# A helical minibinder for a Spirochaetota pyrophosphokinase

The starting design is a 69-residue minibinder that lays two helices against 2-amino-4-hydroxy-6-hydroxymethyldihydropteridine pyrophosphokinase from a Spirochaetota bacterium.

Target sequence, possibly a single domain: MVATAYILLGSNMGDSYRYIALAIEKLSTLENTIIAQQSSVIVTKPLEYTRQPDFVNTVVALHTQLSPETLLKKLQDIEHSLGRVRNTPKGPRTIDCDILLYDDTVCKTSTLILPHPQIYTRPFAAQLLLEINNDIIDPLSHKPLREVVLCHQ

Starting binder: RREELRREREEVKRIIVETIEIIEAGIAQYKRTGSMTPLEGRFLRNHIRFLANLLRELREIEEEERRAQ

Here is the predicted structure of the unmutated complex.
């Protein structure tokens, strides 16, 4: 059964825009999956105490016949292929690929949490989601997501 | 159950239309430039294959709807 998944892509190491573009390129060739839409790209500041480069962020909507678990494995493969930098555990990242939503699926396992907590704790993540689809229903509350999250727009 | 199948059918149809539009845009780009990079070719082929999978899924949903009438 085809599902719609929303992927948060983030980078704050090296040429962050290029890492984002490479990740999107890899997503576009996944089997049983297409890119439906991409949000605008936004820059966010790191925590003031870390002195890291700014983060470049975007959300990509996929239509996929991959299961949530298989999709996660593919995203981890993409991260691995692009993130072969041996820095400290909390240092900059070449690329992060997080599943924010997978249809209205709710799950919490050791490896996969849906809906992703960032939707509720990071205003920019909710903002980018609602930019793609303002009519998303929050899987946890069953109310429109725009009514659940604080977002300036 | 019939309501769920109807929702699934309409969602699959919506995604089919989106996929066709993306394929058409890729073909239009090729017609304008006269060339296609290997990446553009893989992208287009992936969408065509995905469309075939969606059409199969649509047929399966429609068959289930008929049995549930």
């Amino acid at each position: 059964m085809v599902a719609t998944a929303y992927i948060l892509l983030g980078s704050n190491m090296g040429d962050s825009y290029r890492y984002i573009a490479l990740a999107i390129e890899k997503l576009s060739t996944l089997e049983n999956t297409i890119i439906a839409q991409q949000s605008s790209v936004i820059v966010t500041k790191p925590l003031e105490y870390t002195r890291q480069p700014d983060f470049v962020n975007t959300v990509v909507a996929l239509h996929t016949q991959l299961s949530p678990e298989t999709l996660l494995k593919k995203l981890q493969d993409i991260e691995h292929s692009l993130g072969r930098v041996r820095n400290t555990p909390k240092g900059p990242r070449t690329i992060d690929c997080d599943i924010l939503l997978y249809d209205d699926t709710v799950c919490k396992t050791s490896t996969l949490i849906l809906p992703h907590p960032q939707i509720y704790t990071r205003p920019f993540a909710a903002q980018l989601l609602l930019e793609i689809n303002n009519d998303i229903i929050d899987p946890l509350s069953h109310k429109p997501l725009r009514e659940v999250v604080l977002c300036h727009q | 159950r019939r309501e769920e199948l109807r929702r699934e059918r309409e969602e699959v149809k919506r995604i089919i239309v989106e996929t066709i539009e993306i394929i058409e845009a890729g073909i239009a780009q090729y017609k304008r430039t006269g060339s296609m990079t290997p990446l553009e070719g893989r992208f287009l082929r992936n969408h065509i294959r995905f469309l075939a999978n969606l059409l199969r899924e649509l047929r399966e949903i429609e068959e289930e709807e008929r049995r549930a009438q």

On the binder's first helix, E8 rests on target M1, I15 packs against target V2 and H63, and E18 hydrogen-bonds to that histidine. The second helix runs from L39 and F43, on a target helix, past N46, H47 and F50, around target residues 28 to 34, to N53, L54 and E57, near the target's N-terminus and neighboring loops.

All structures and binding outcomes here come from computation, not experiment. Each variant is made from, and compared with, the best design so far, called the template.

## L39->M and F50->N

Together, L39->M and F50->N are predicted to impair binding severely. No reliable binding pose emerges. In the template, L39 rests on target E25, while F50 spreads over target N32, T33, I34, H63 and Q65. A small polar asparagine probably cannot replace that ring, although the swaps are not tested separately.

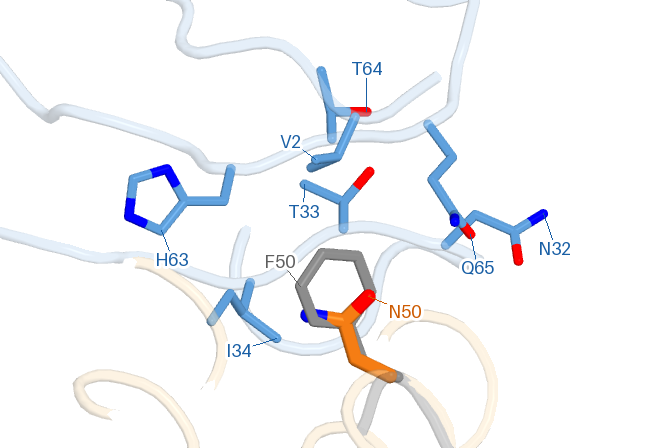
F50->N, laid onto the earlier design's pose, among target N32, T33, I34, H63 and Q65, with the old side chain gray, the new one orange and target residues blue. In every panel, a dashed line is a polar contact in that particular model; only those that persist from model to model count as bonds in the text.

## E57->N

With E57->N, the modelled interaction gets weaker. The glutamate packs on target M1 and V2 and hydrogen-bonds to the V2 backbone and Q65. Asparagine only grazes M1 and Q65, apparently too short to keep those bonds.

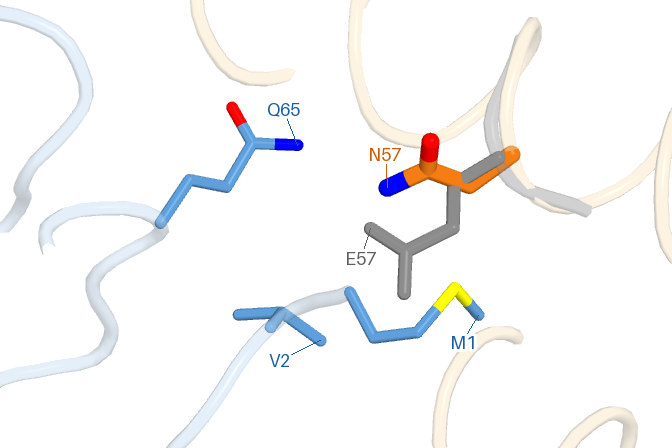
E57->N beside target M1, V2 and Q65.

## F50->W and E57->V

Predicted affinity falls sharply with F50->W and E57->V. The binder cannot be placed with confidence. Tryptophan may be too bulky for the phenylalanine's site, and valine's side chain cannot make the glutamate's hydrogen bonds. Either could be responsible.

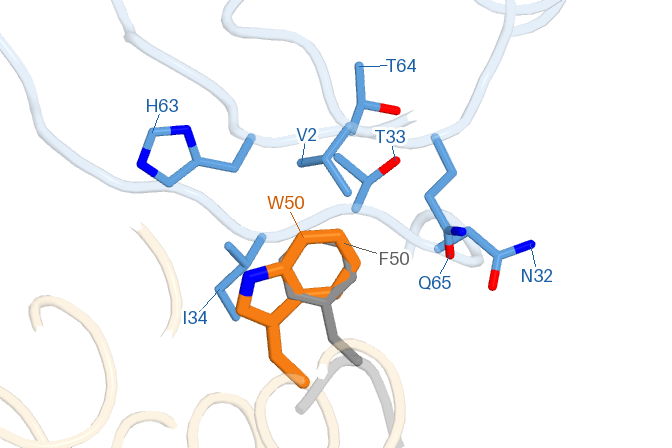
F50->W among target N32, T33, I34, H63 and Q65.

## E8->I and L54->W

The pairing of E8->I with L54->W is computed to be highly unfavorable. E8 and L54 normally cover target M1 and V2, respectively, but this variant has no dependable pose. Crowding by tryptophan near V2 is plausible, though the swap at position 8 may contribute.

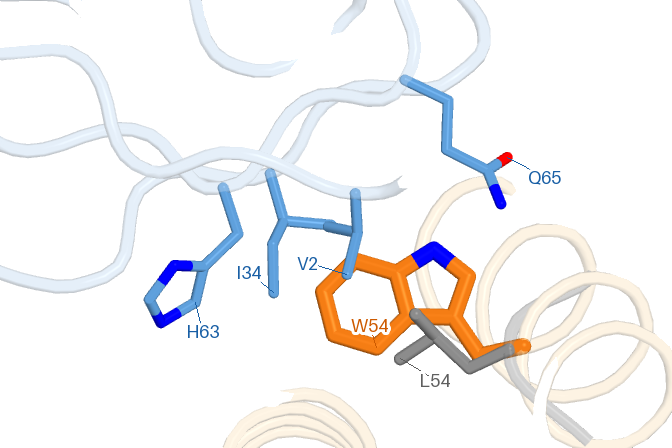
L54->W, laid onto the earlier design's pose, near target V2, I34, H63 and Q65.

## I22->L

I22->L is expected to enhance affinity. Isoleucine merely brushes target I35, whereas leucine brushes I34, I35 and A36. Its different branching may fit this strand better, but such light contacts explain little. The variant becomes the template.

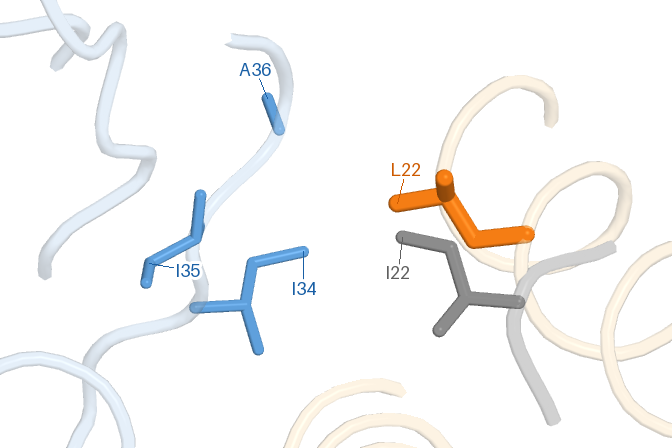
I22->L next to target I34, I35 and A36.

## L54->F and E57->A

The modelled interaction gets much weaker with L54->F and E57->A. No trustworthy pose remains. Both original residues pack on target V2, so the pair probably disturbs one patch twice, adding a rigid ring while removing the hydrogen bonds to the V2 backbone and Q65.

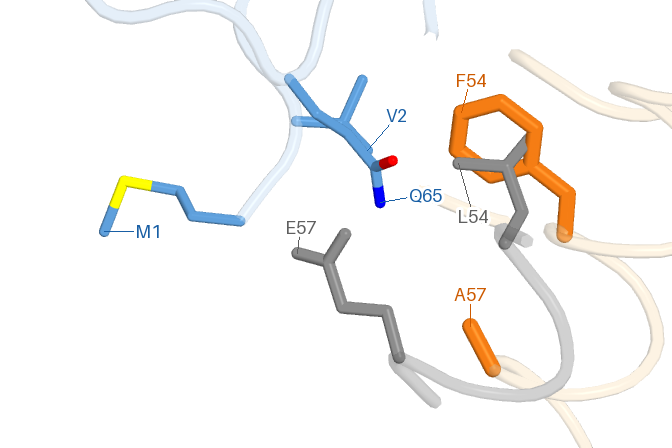
L54->F and E57->A near target M1, V2 and Q65.

## I15->V

I15->V leaves predicted affinity about the same. Valine packs on target V2 and H63 just as isoleucine does, so the extra carbon seems dispensable. The template keeps I15.

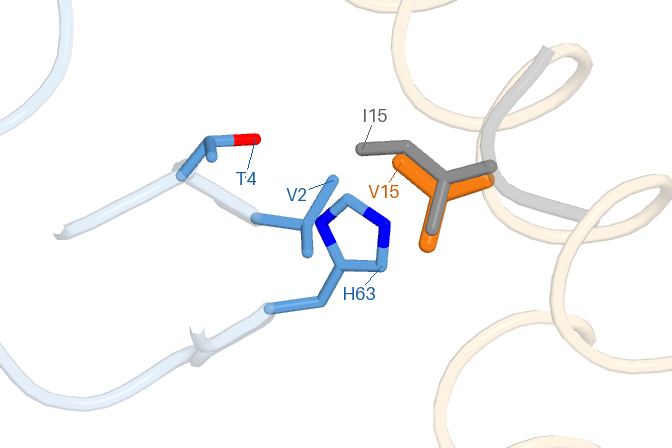
I15->V beside target V2, T4 and H63.

## E11->K, H47->L and N53->K

Predicted affinity rises with E11->K, H47->L and N53->K. E11 rests on target M1 but puts a negative charge close to target D103. Lysine turns that likely repulsion into a salt bridge, and also packs on target V2 and hydrogen-bonds to its backbone.

L47 keeps the histidine's contact with target I34, a natural partner for a hydrophobic side chain. K53 retains the hydrogen bond to target N32 and adds packing there. The charge reversal is an appealing explanation, but this variant does not isolate it. All three swaps enter the template.

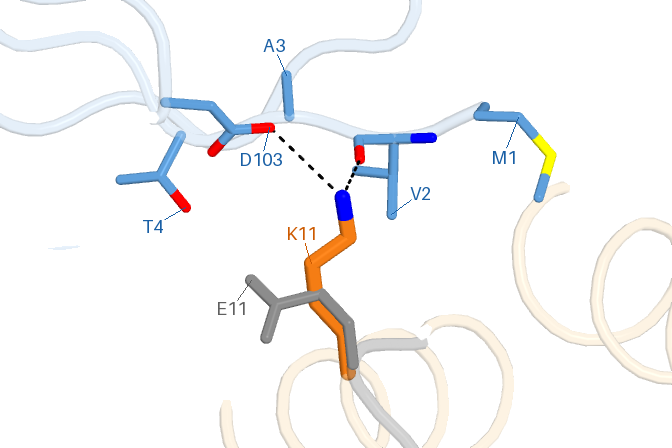
E11->K near target M1, V2 and D103.

## F50->V and K53->Q

Combining F50->V and K53->Q is expected to reduce affinity greatly. The pose becomes uncertain. Valine is hydrophobic but probably too small to span target N32, T33, I34, H63 and T64 as the ring does. Replacing K53 may also disturb its bond to N32.

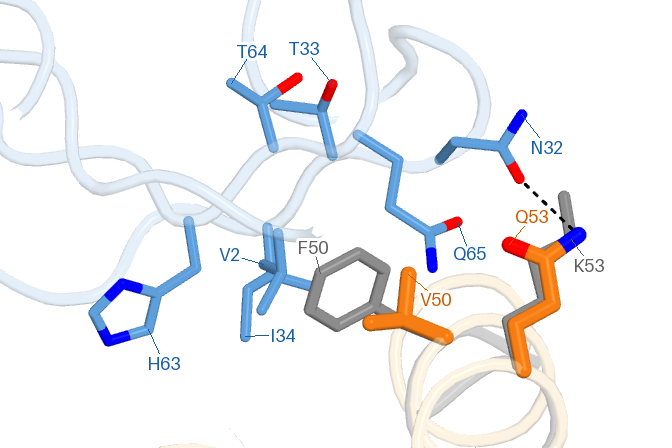
F50->V and K53->Q among target N32, T33, I34, H63 and T64.

## E18->W

On its own, E18->W is predicted to impair binding heavily. The model finds no convincing pose. Tryptophan cannot accept a hydrogen bond from target H63 as glutamate can, and its bulk may also obstruct the first helix.

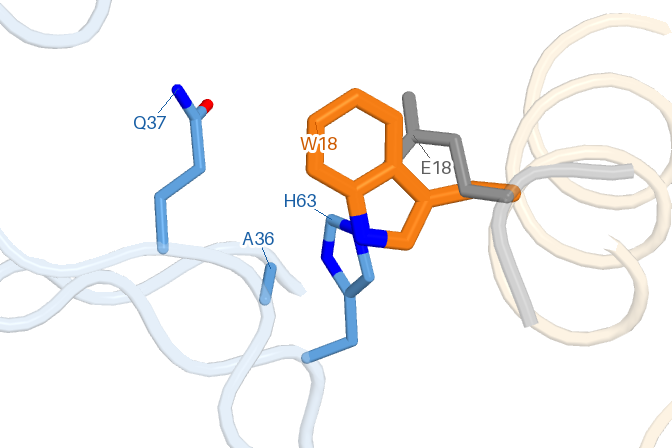
E18->W near target A36, Q37 and H63.

## L22->Q and K53->S

The modelled interaction gets stronger with L22->Q and K53->S. Glutamine replaces leucine's glancing contacts with a hydrogen bond to the backbone of target I35, suggesting that this strand welcomes a polar partner. Serine gives up lysine's contacts with target N32 and bonds to target Q65 instead.

Elsewhere, binder N46 gains packing on target T29, while binder T19 and F50 lose contact with target I34 and T64, respectively. Neither swap can be credited alone, and both are carried forward.

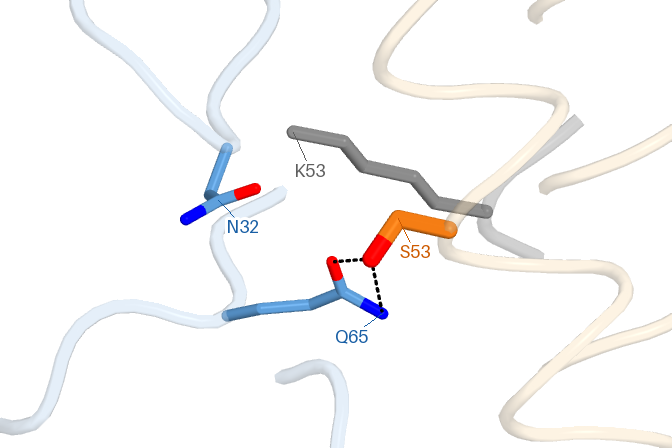
K53->S beside target N32 and Q65.

## K11->F and R14->K

K11->F with R14->K is computed to be strongly unfavorable. Phenylalanine packs on target V2 and H63 but forfeits the D103 salt bridge and the V2 backbone bond. K14 just brushes H63, where arginine has no steady contact. Binder E57 also stops packing on V2.

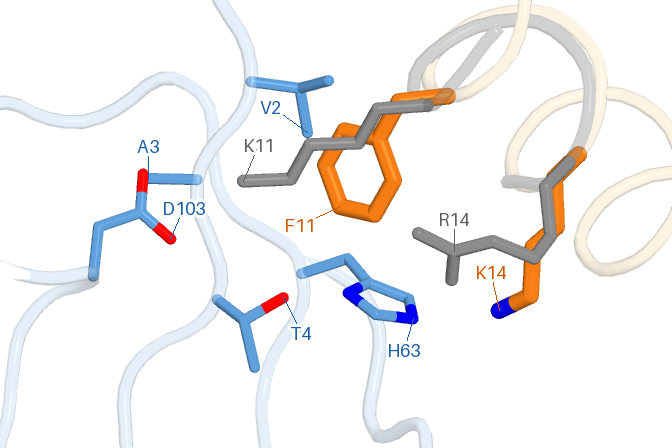
K11->F and R14->K near target V2, H63 and D103.

## K11->F

With K11->F alone, predicted affinity falls steeply, so R14->K is not needed for a large loss. The ring again trades lysine's polar bonds for packing on target V2 and H63. Binder E57 gains a bond to the target M1 backbone but loses its V2 packing, and binder F50 loses H63. Hydrophobic contact appears a poor substitute for a positive charge facing target D103.

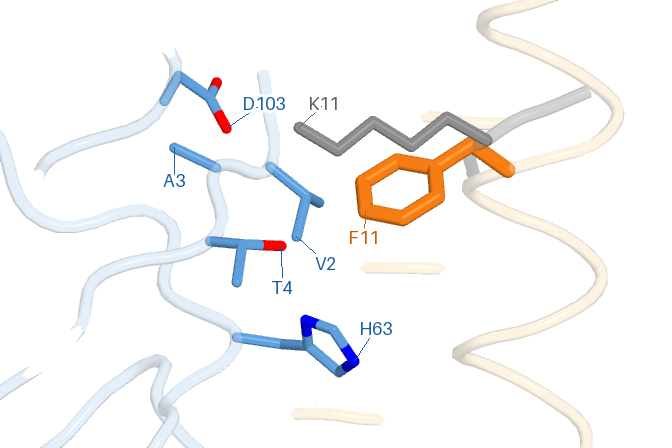
K11->F beside target V2, H63 and D103.

## K11->F, L39->H and F43->V

The set K11->F, L39->H and F43->V is expected to reduce affinity. F11 packs on target V2 without lysine's polar bonds, and binder F50 again loses target H63. H39 and V43 preserve the contacts with target E25 and S28. The drop is milder than with K11->F alone, suggesting that the other swaps partly compensate.

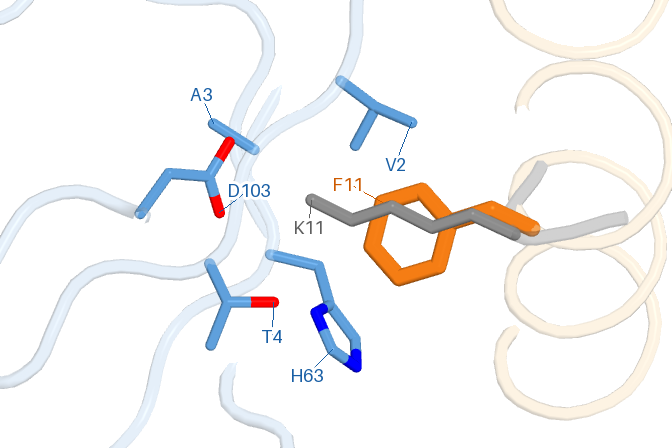
K11->F near target V2, T4 and D103.

## L39->H and F43->V

With K11 retained, L39->H and F43->V are predicted to improve binding. Histidine packs on target E25 as leucine does, while valine only skims target S28 and T29, in place of phenylalanine's packing on S28. Less hydrophobic bulk may suit this polar helix, but the contacts do not clearly explain the gain. This pair joins the template.

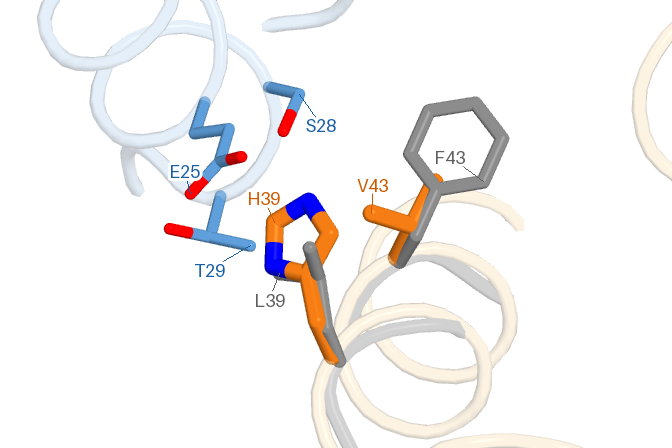
L39->H and F43->V facing target E25, S28 and T29.

## L54->F

L54->F makes the modelled interaction far weaker. Phenylalanine still packs on target V2 and also reaches target Q65, so lost contacts are not the explanation. Together with the earlier tryptophan and phenylalanine variants, this suggests that an aromatic ring fits poorly here.

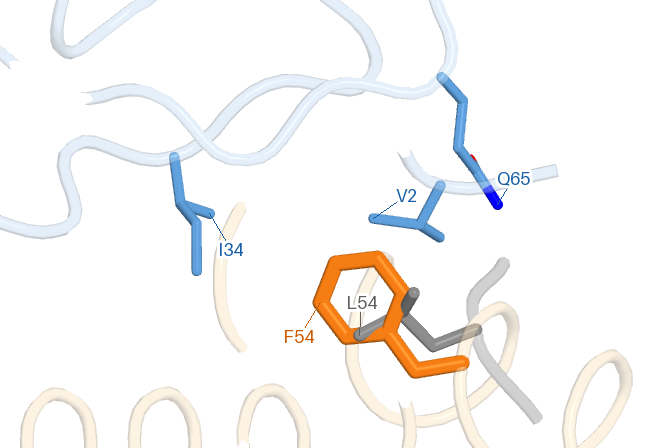
L54->F near target V2, I34 and Q65.

## I15->V and H39->L

Predicted affinity is essentially unchanged by I15->V and H39->L. V15 keeps target V2 and H63, L39 keeps target E25, and binder K11 shifts its hydrogen bond from the V2 backbone to target T4. Since I15->V was neutral earlier, position 39 seems to accept either residue. That hints, without proof, that F43->V supplied the previous gain. The template is unchanged.

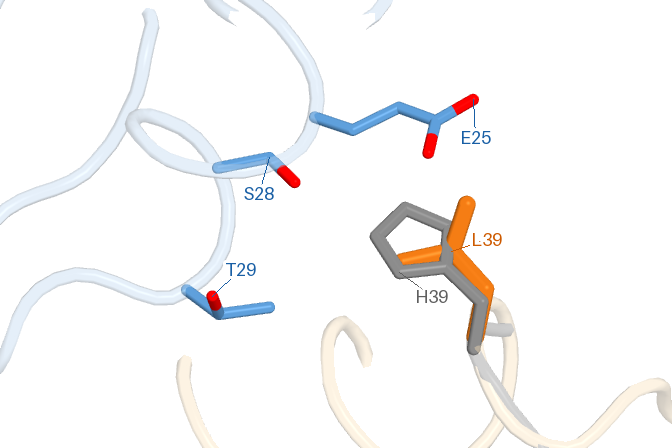
H39->L beside target E25, S28 and T29.

## I15->L and R42->H

The swaps I15->L and R42->H are computed to be very unfavorable. Leucine still packs on target V2 and H63, and histidine settles on target T29, which arginine only grazes. However, binder E57 loses its bonds to the V2 backbone and target Q65, and binder L54 loses V2 as binder F50 picks it up. The second helix probably shifts, though either swap could be the cause.

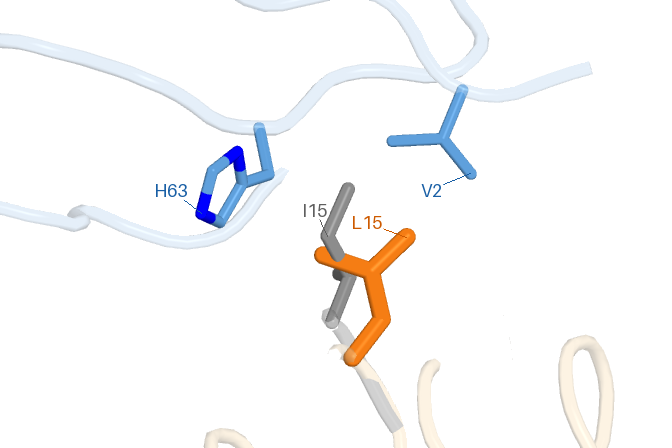
I15->L beside target V2 and H63.

## The resulting design

The best design overall is the template formed by L39->H and F43->V: RREELRREREKVKRIIVETIEQIEAGIAQYKRTGSMTPHEGRVLRNLIRFLASLLRELREIEEEERRAQ

Relative to the start, it carries E11->K, I22->Q, L39->H, F43->V, H47->L and N53->S. Its predicted affinity is much higher, and its interface is modelled with confidence.

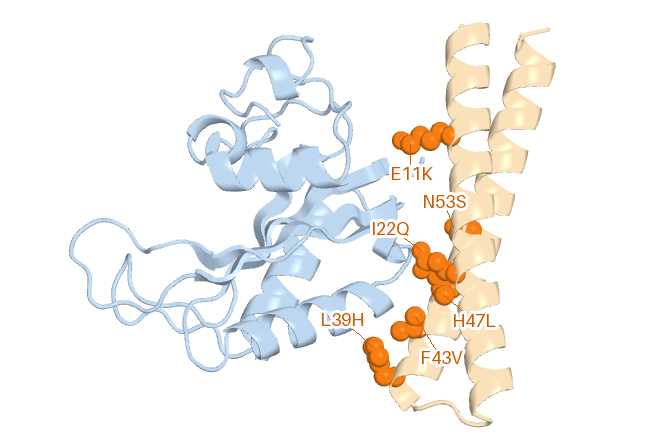
The whole final complex, with the target pale blue, the binder pale orange and side chains that differ from the start as orange spheres.

## What this target wants

The predictions favor a compact hydrophobic center: binder F50 across target N32, T33, I34, H63 and Q65, L54 on target V2, and isoleucine or valine at position 15 against V2 and H63. Every variant replacing F50 fares badly in the models, although each includes another swap. Leucine at position 47 covers target I34.

Around that center, they favor polar side chains with the right reach and charge. Binder K11 pairs with target D103, E18 bonds to target H63, and E57 reaches the target's V2 backbone and Q65. Binder Q22 and S53, introduced together, bond to the target's I35 backbone and Q65. Binder N46, never varied, bonds to the backbone of target S28, L30 and T33. Against the target helix, histidine or leucine serves at position 39, alongside a small valine at 43.

The predictions argue against aromatic rings at binder positions 11, 18 and 54, a shorter side chain at 57, and probably a negative charge facing target D103. Extra packing is not expected to pay when it costs the salt bridge or the hydrogen bonds around the target's N-terminus.